Side-chain preferences of a minibinder against an HPr domain

A binder for this site has to cover exposed hydrocarbon while also accommodating the polar groups beside it. Isoleucine, leucine and methionine side chains lie close to serines, a histidine, an arginine and an aspartate, and any polar group that loses its water needs a partner in return. The target was an HPr domain-containing protein from Lentisphaerota, possibly a single domain of it, and the binder was a helical miniprotein of 91 residues. All structures and binding effects described here were computed, not measured.

Target sequence: MLERKVVIRNQAGIHCRPSSMILMAAQEFPGCRFKVTSRNGDSDLTSILSLISLGLERGNEVTITADGAEEEAAMEKIAHLFSFEFDFPRE

Starting binder: MLRLVELFIKNLRGDYEKGDLGDSRKVLFMINTFINDVRRALRMRASDFGDEILALALDFKRDYKRAPDGEKQAVIKKFIDDLERAIARAN

A model of the two together, with the target as the first chain:
């Protein structure tokens, strides 16, 4: 089991599009279980409503746990996405 | 359920207004996850509101998949408008 703290960097936070991309990425690792904990609650990355309900904005911190098959690769992918700037507007 | 759907719609309308809903694969993934969340909530507690939301989501999925590319954004807008009306009736 791996644990990492990540800071949200996307200006608009974790809205519908980033949430969908994170959930899609989590499905690449079916043998790995995730938990994302924030001050407003937690999500196991299986529900778009639960992830959106965390209300994650730029500057918020979450704690991610990954436990299972390929947990190192899974943690790297998921942690990267939570800190990614999805709404960077430059072409 | 009502509060979670309100948060989802707020996020979805924001994405729509920014033009973030152009990738049909991600939109279909999002709606499939949303449908599963609503079905799960209905299994835990039946509600007329939840039934209405599920019907709207299933109609959207069908209409979105069938719509020509040039019409897909309009189908998304209709879905957002329909969800907002359902929330207004429930309040």
């Amino acid at each position: 089991m791996l644990e990492r703290k990540v800071v949200i960097r996307n200006q608009a936070g974790i809205h519908c599009r980033p949430s969908s991309m994170i959930l899609m990425a989590a499905q690449e690792f079916p043998g790995c279980r995730f938990k994302v904990t924030s001050r407003n609650g937690d999500s196991d990355l299986t529900s778009i409503l639960s992830l959106i309900s965390l209300g994650l904005e730029r500057g918020n911190e979450v704690t991610i746990t990954a436990d299972g098959a390929e947990e190192e690769a899974a943690m790297e992918k998921i942690a990267h996405l939570f800190s990614f700037e999805f709404d960077f507007p430059r072409e | 359920m009502l509060r979670l759907v309100e948060l989802f719609i707020k996020n979805l309308r924001g994405d729509y207004e920014k033009g973030d809903l152009g990738d049909s694969r991600k939109v279909l993934f999002m709606i499939n996850t949303f449908i599963n969340d609503v079905r799960r909530a209905l299994r835990m507690r039946a509600s007329d509101f939840g039934d209405e939301i599920l019907a709207l989501a299933l109609d959207f999925k069908r209409d979105y998949k069938r719509a020509p590319d040039g019409e897909k954004q309009a189908v998304i807008k209709k879905f957002i408008d329909d969800l907002e009306r359902a929330i207004a009736r429930a309040n």

The binder met the target with its first two helices and the loop between them. Each mutant was made from the current lead, initially this starting binder, and compared with it.

The first mutation was Asp37Thr, in helix 2. The aspartate hydrogen-bonded to the target's Ser47 and to the backbone of Ile48 and Leu49. The mutant was predicted to bind worse, and it could not be placed on the target with confidence. A carboxylate is well suited to accepting hydrogen bonds from backbone amides at the start of a helix, and the neutral, branched threonine probably could not reproduce that arrangement.

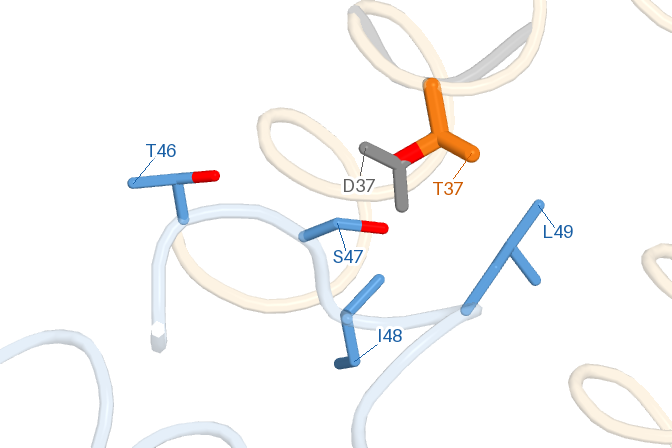
Asp37Thr laid onto the earlier design's pose, with the old side chain in gray, the new one in orange, and target Ser47, Ile48 and Leu49 in blue. The close-ups each come from a single predicted structure, whose polar contacts are dashed; the text counts only contacts that most of the models share.

Met30Gln changed a helix 2 residue that rested against the target's Ile48. The modelled interface deteriorated, leaving no reliable pose to inspect. Glutamine is about as long as methionine, so the likelier problem was a polar amide set against a hydrocarbon surface.

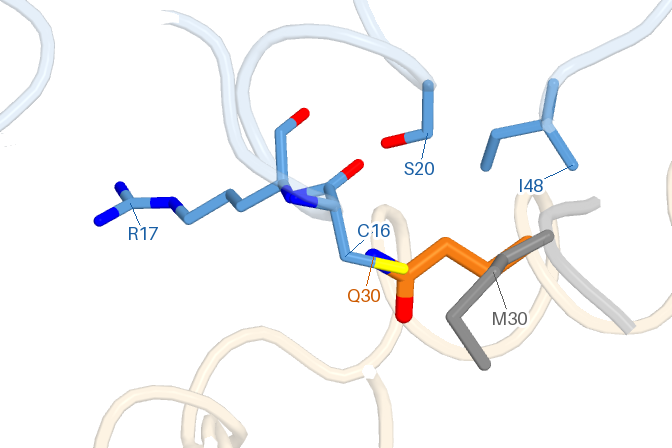
Met30Gln with target Cys16, Arg17, Ser20 and Ile48.

Phe8Ile/Phe34Asn/Asp37Asn involved both helices. Binder Phe8 lay against target Cys16, Ile48, Leu49 and Ile52, binder Phe34 covered target Leu49, and binder Asp37 made the hydrogen bonds already described. Predicted binding was worse, with no dependable placement. Removing the aromatic rings or the carboxylate could each have hurt, and this mutant did not separate them.

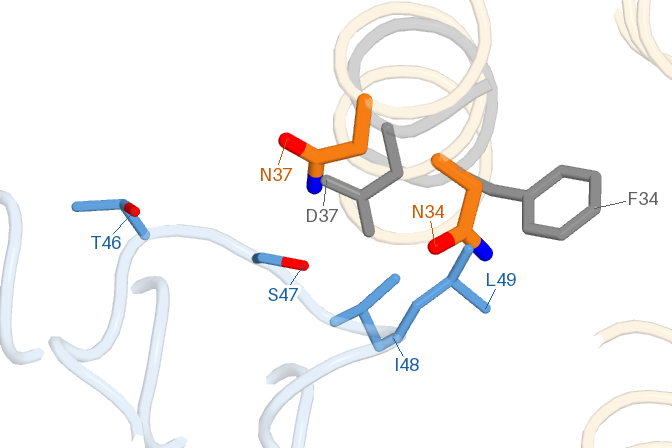
Asp37Asn and Phe34Asn superimposed on the earlier pose, near target Ser47, Ile48 and Leu49.

Lys18Arg, toward the end of helix 1, replaced a lysine that formed a salt bridge with the target's Asp87. This mutant was predicted to bind far better and became the current lead. The arginine gave up the salt bridge to lie against target His15 and hydrogen-bond to it. Binder Asp15 also gained a hydrogen bond to the backbone of target Cys16, a residue that binder Met30 now touched. Since the charge was unchanged, the advantage probably came from the flat guanidinium group, which can both pack against a ring and donate hydrogen bonds.

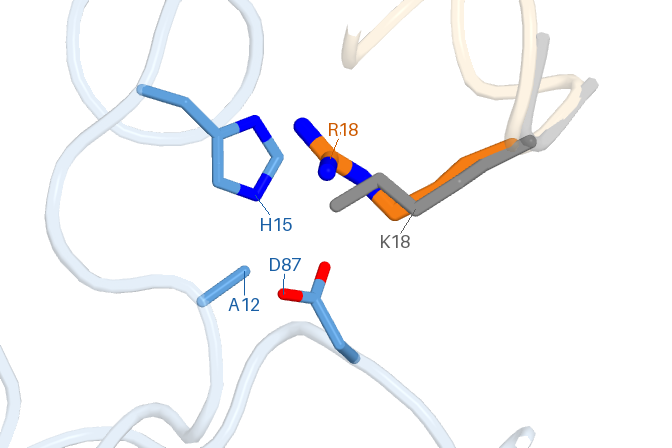
Lys18Arg with target Ala12, His15 and Asp87.

Asn11Leu altered the middle of helix 1, where the asparagine touched the target's His15 and Ile52. The modelled interface deteriorated sharply, and no trustworthy pose emerged. Leucine is of broadly similar size but cannot hydrogen-bond, which may have been costly so close to the histidine and its neighbouring backbone.

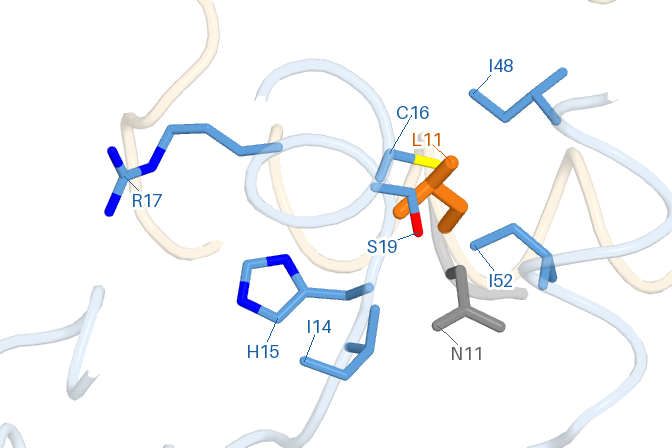
Asn11Leu overlaid on the earlier pose, among target His15, Cys16, Arg17 and Ile52.

Asp20Gln neutralised a loop residue in mixed surroundings: the aspartate made a salt bridge with target Arg17 but also sat near the like charge of target Asp87. The mutant was predicted to bind much worse. Glutamine stayed against the arginine and hydrogen-bonded to the target aspartate, and binder Phe8 picked up target Ile52. However, the salt bridge disappeared, as did the recently gained contacts with target Cys16. The attraction to the arginine was apparently worth more than relief from the nearby repulsion.

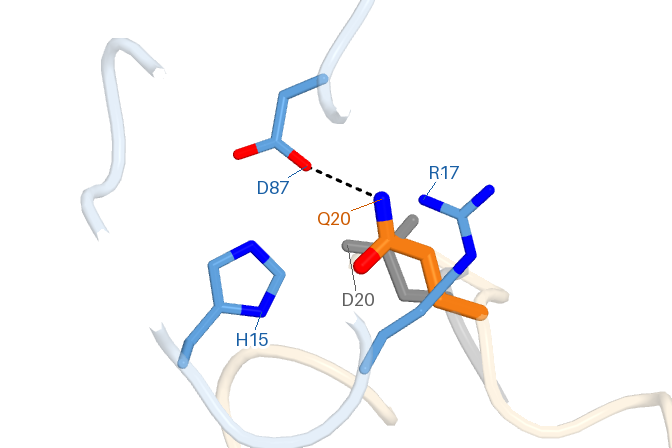
Asp20Gln with target His15, Arg17 and Asp87.

In Leu7Met/Asn11Phe/Thr33Leu, the original leucine touched target Ser53, the asparagine target His15 and Ile52, and the threonine target Ser47 and Ile48. Computed binding was far worse, and the binder's position became uncertain. Crowding by the larger residues at positions 11 and 33 was plausible, though no single mutation could be blamed.

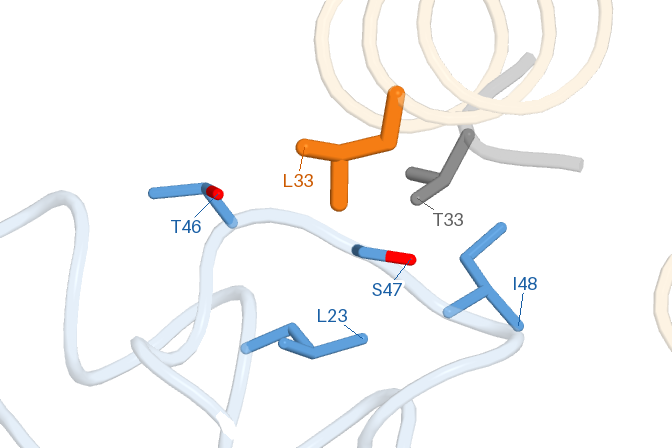
Thr33Leu with target Leu23, Thr46, Ser47 and Ile48.

Phe34Lys put a lysine in place of the helix 2 ring that covered the target's Leu49. The modelled interface deteriorated severely, with no well-defined complex. A charged amine is a poor neighbour for leucine, and this position probably needed to supply nonpolar cover.

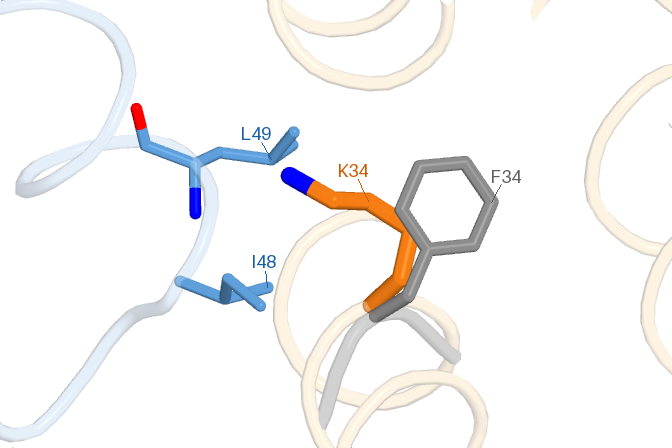
Phe34Lys laid onto the earlier pose, beside target Ile48 and Leu49.

Asn11His/Asp20Leu/Asp81Glu changed the asparagine next to target His15 and Ile52, the aspartate paired with target Arg17, and a helix 4 residue with no persistent target contact. It was predicted to bind far worse and gave no reliable pose. Loss of the loop's negative charge would fit the result for Asp20Gln, although the other mutations could have contributed.

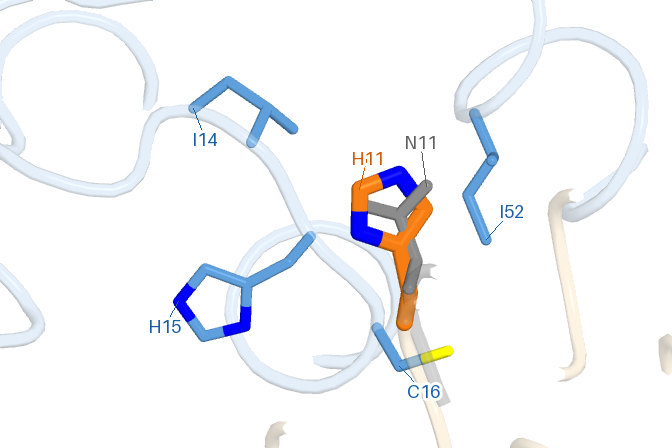
Asn11His with target Ile14, His15, Cys16 and Ile52.

Leu7Arg/Thr33Val/Leu83Ser replaced the leucine beside target Ser53, the threonine on target Ser47 and Ile48, and a helix 4 leucine that made no lasting contact with the target. The modelled interface improved, and all three mutations were carried forward in the current lead. Arginine reached target Ile52 as well as Ser53, valine kept the threonine's partners, and serine stayed out of the interface. Target Ile48 gained contact with binder Phe34 and lost it with binder Met30. Exchanging a hydroxyl for a methyl beside that isoleucine may have helped, but the credit belonged to the set as a whole.

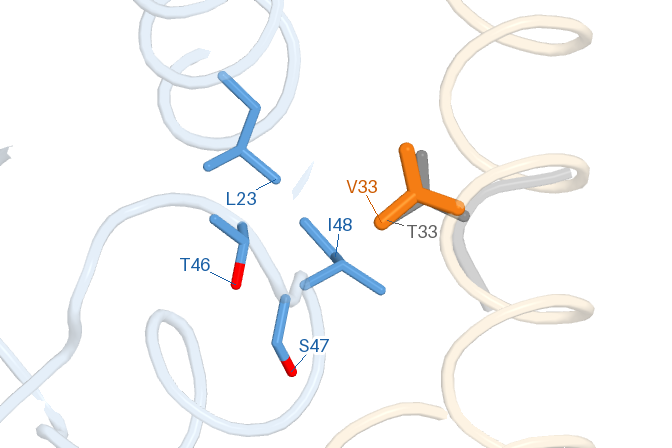
Thr33Val with target Leu23, Thr46, Ser47 and Ile48.

Arg7Lys then exchanged the new arginine, lying on target Ile52 and Ser53, for the other long basic residue. Predicted binding was about the same, so the lead kept arginine. Lysine touched the same residues, suggesting that the guanidinium group had no special role here.

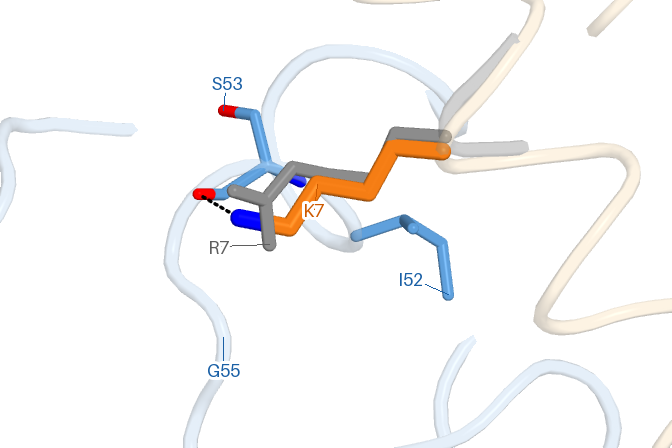
Arg7Lys with target Ile52, Ser53 and Gly55.

Asp37Leu returned to the aspartate that hydrogen-bonded to target Ser47 and the adjoining backbone. The mutant was predicted to bind much worse, and its placement was unresolved. Leucine branches like aspartate but accepts no hydrogen bonds, so it would probably have covered those polar groups without satisfying them.

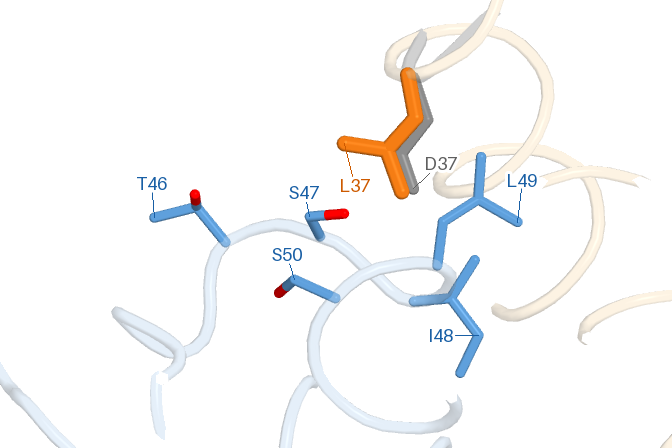
Asp37Leu superimposed on the earlier pose, with target Ser47, Ile48, Leu49 and Ser50.

Phe8Trp/Asp15Ile/Lys26Trp changed the ring on target Cys16, Ile48 and Leu49, the aspartate hydrogen-bonded to target His15 and the backbone of Cys16 and Arg17, and the lysine on target Met21. The modelled interface deteriorated greatly, leaving no credible pose. Isoleucine could not have kept the aspartate's hydrogen bonds, and either tryptophan might also have been too bulky.

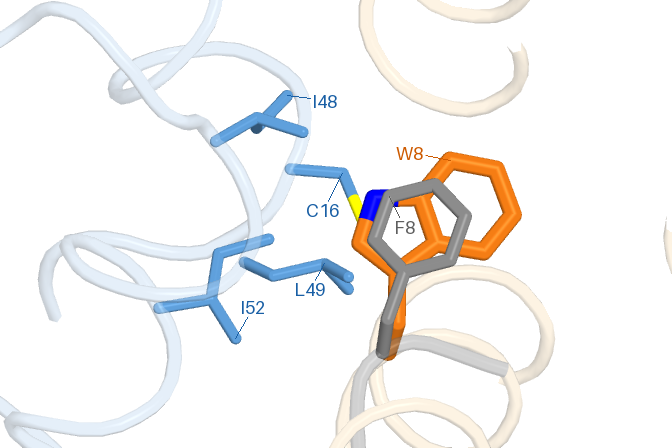
Phe8Trp with target Cys16, Ile48, Leu49 and Ile52.

Asp15Gln/Asp20Tyr/Lys26Met altered that same aspartate and lysine, together with the loop partner of target Arg17. Predicted binding was far worse. Glutamine kept a hydrogen bond to target His15 but none to the backbone, tyrosine lay against target Asp87 instead of Arg17, and methionine touched target Ser20 instead of Met21. Binder Arg18 also left target His15, and binder Phe34 left target Ile48. Removing both carboxylates probably loosened this whole polar region, although the individual effects remained entangled.

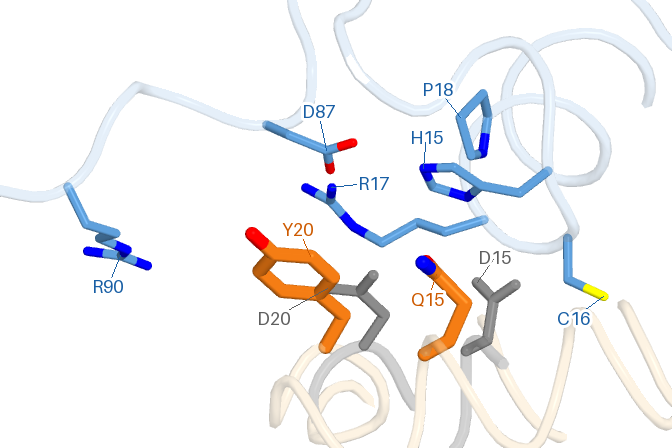
Asp15Gln and Asp20Tyr with target His15, Cys16, Arg17 and Asp87.

Lys26Ile changed only the helix 2 lysine that leaned on the target's Met21. This mutant was predicted to bind better and became the current lead. Isoleucine kept the methionine contact, while binder Asn11 now touched target Cys16 and hydrogen-bonded to its backbone. Binder Met30 moved from target Cys16 back to Ile48, which binder Phe34 no longer reached. A compact, uncharged side chain probably suited the methionine better, and the distant changes suggested a small resettling of the binder.

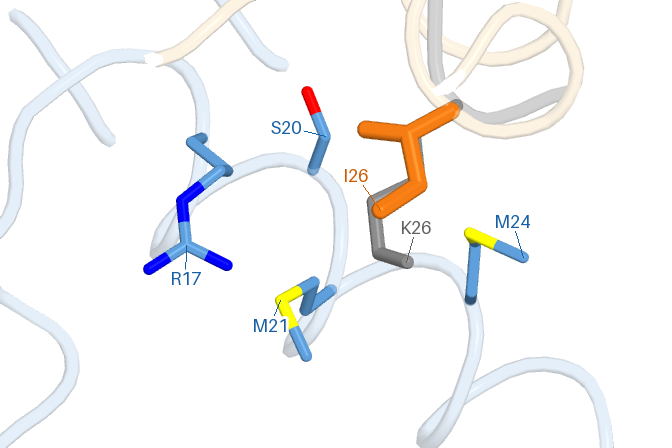
Lys26Ile with target Arg17, Ser20, Met21 and Met24.

Asp15Arg/Val33Thr/Asp37Gln replaced both aspartates that bonded to the target's backbone, one at Cys16 and Arg17 and the other at Ile48 and Leu49, and put threonine back beside target Ser47 and Ile48. The modelled interface deteriorated markedly, and the binder had no settled position. Loss of the carboxylates was a likely cause, perhaps compounded by a new positive charge near target Arg17, but these effects were not isolated.

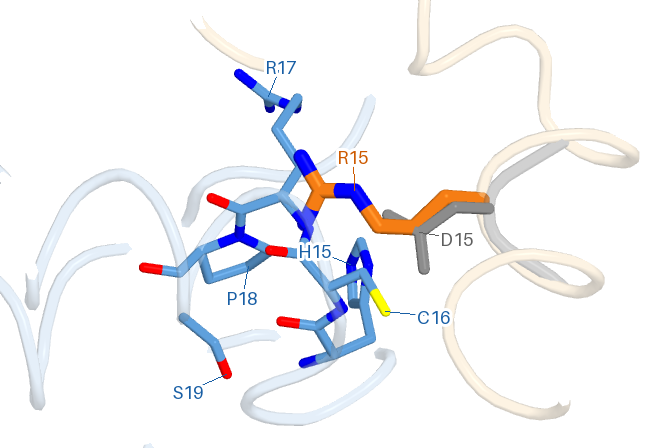
Asp15Arg overlaid on the earlier pose, near target His15, Cys16 and Arg17.

Phe8Tyr added a hydroxyl to the ring lying against target Cys16, Ile48 and Leu49. Predicted binding was essentially unchanged, and phenylalanine was retained. Tyrosine made the same contacts, while binder Met30 shifted from target Ile48 to Cys16. The ring seemed to do the work, with the hydroxyl merely tolerated.

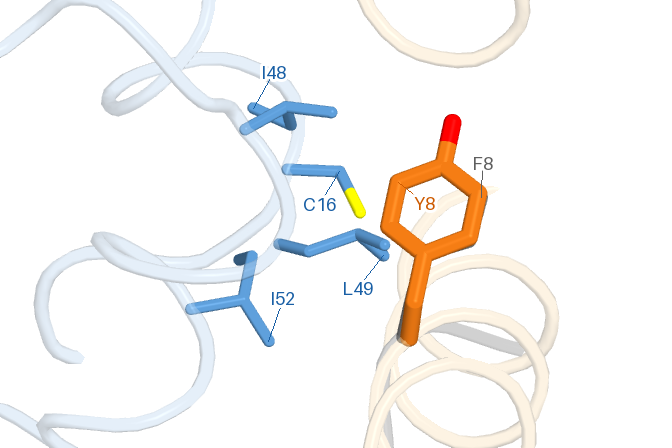
Phe8Tyr with target Cys16, Ile48, Leu49 and Ile52.

Asn11His, now on its own, replaced an asparagine that touched target His15, Cys16 and Ile52 and bonded to the cysteine's backbone. The modelled interface was about as good as before, and the lead stayed as it was. Histidine touched only target Ile52, while binder Leu4 gained a contact with target Leu49. The asparagine's hydrogen bond thus appeared dispensable, and histidine's polarity may explain why it fared better than leucine. The result also pointed toward Asp20Leu in the earlier triple mutant, although the lead had changed since then.

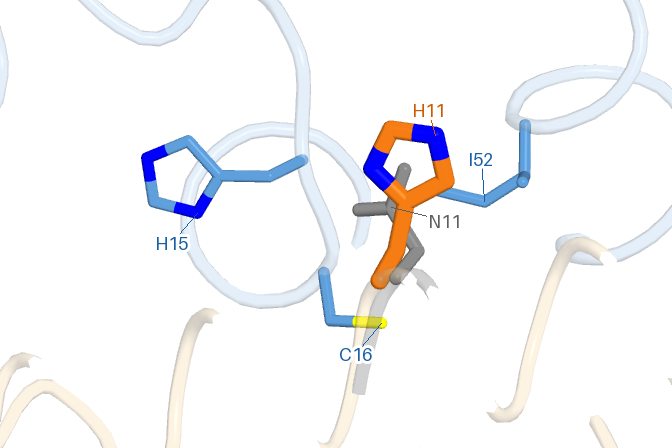
Asn11His with target His15, Cys16 and Ile52.

Arg7Lys/Ile26Arg/Asp37Met changed the arginine by target Ser53, the isoleucine on target Met21, and the aspartate bonded to target Ser47 and the backbone after it. It was predicted to bind far worse, with no convincing pose. Arg7Lys alone had been neutral, so suspicion fell on the lost carboxylate and on the charge returned to position 26.

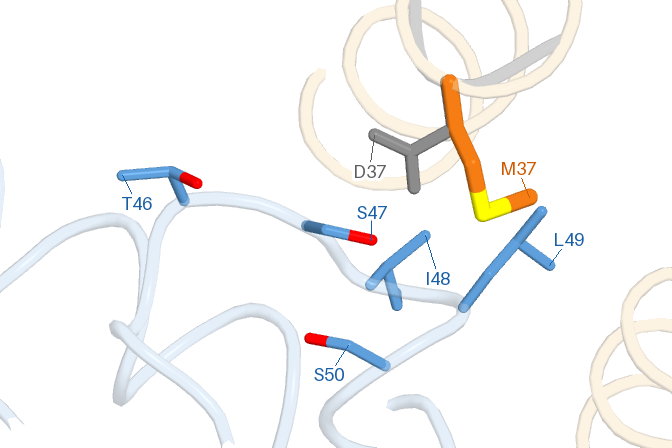
Asp37Met laid onto the earlier pose, with target Ser47, Ile48, Leu49 and Ser50.

The best design overall was the lead established by Lys26Ile. It differed from the starting binder by Leu7Arg/Lys18Arg/Lys26Ile/Thr33Val/Leu83Ser and was predicted to bind far better, with a confidently modelled interface.

Final binder: MLRLVERFIKNLRGDYERGDLGDSRIVLFMINVFINDVRRALRMRASDFGDEILALALDFKRDYKRAPDGEKQAVIKKFIDDSERAIARAN

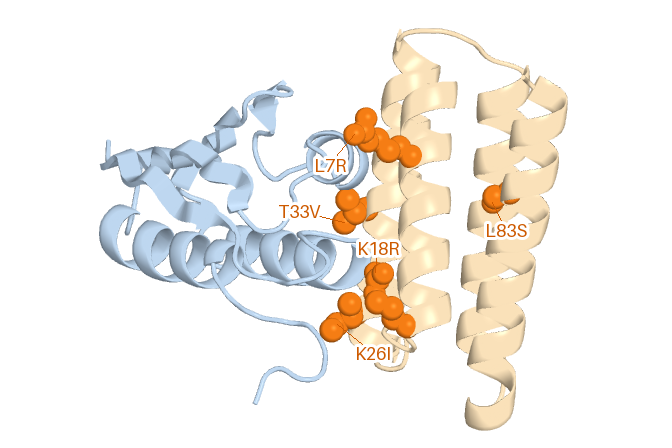
The whole final complex, with the target in pale blue, the binder in pale orange, and the side chains that differ from the start as orange spheres.

For this target, the predictions favored a nonpolar face flanked by carboxylates that meet exposed backbone. Binder Asp37 served target Ser47, Ile48 and Leu49, and binder Asp15 served target His15, Cys16 and Arg17. Every mutant lacking either was predicted to bind worse, although Asp15 was never changed alone. Nearby, the predictions preferred arginine to lysine at binder position 18, against target His15, and aspartate at position 20, beside target Arg17, even though the final model showed that pair touching without a salt bridge.

The favored nonpolar face had phenylalanine or tyrosine at binder position 8, methionine at 30 and phenylalanine at 34, gathered around target Ile48 and Leu49, with isoleucine at 26 on target Met21. Binder Val33 fitted this pattern but was supported only in combination, and binder Leu12 and Phe29 made contacts that were never tested. Position 7 accepted arginine or lysine, and position 11 asparagine or histidine. The predictions argued against neutralising the interface aspartates, placing leucine at position 11, or bringing an amide or a charge into positions 30 and 34, where the binder covered the target's hydrocarbon.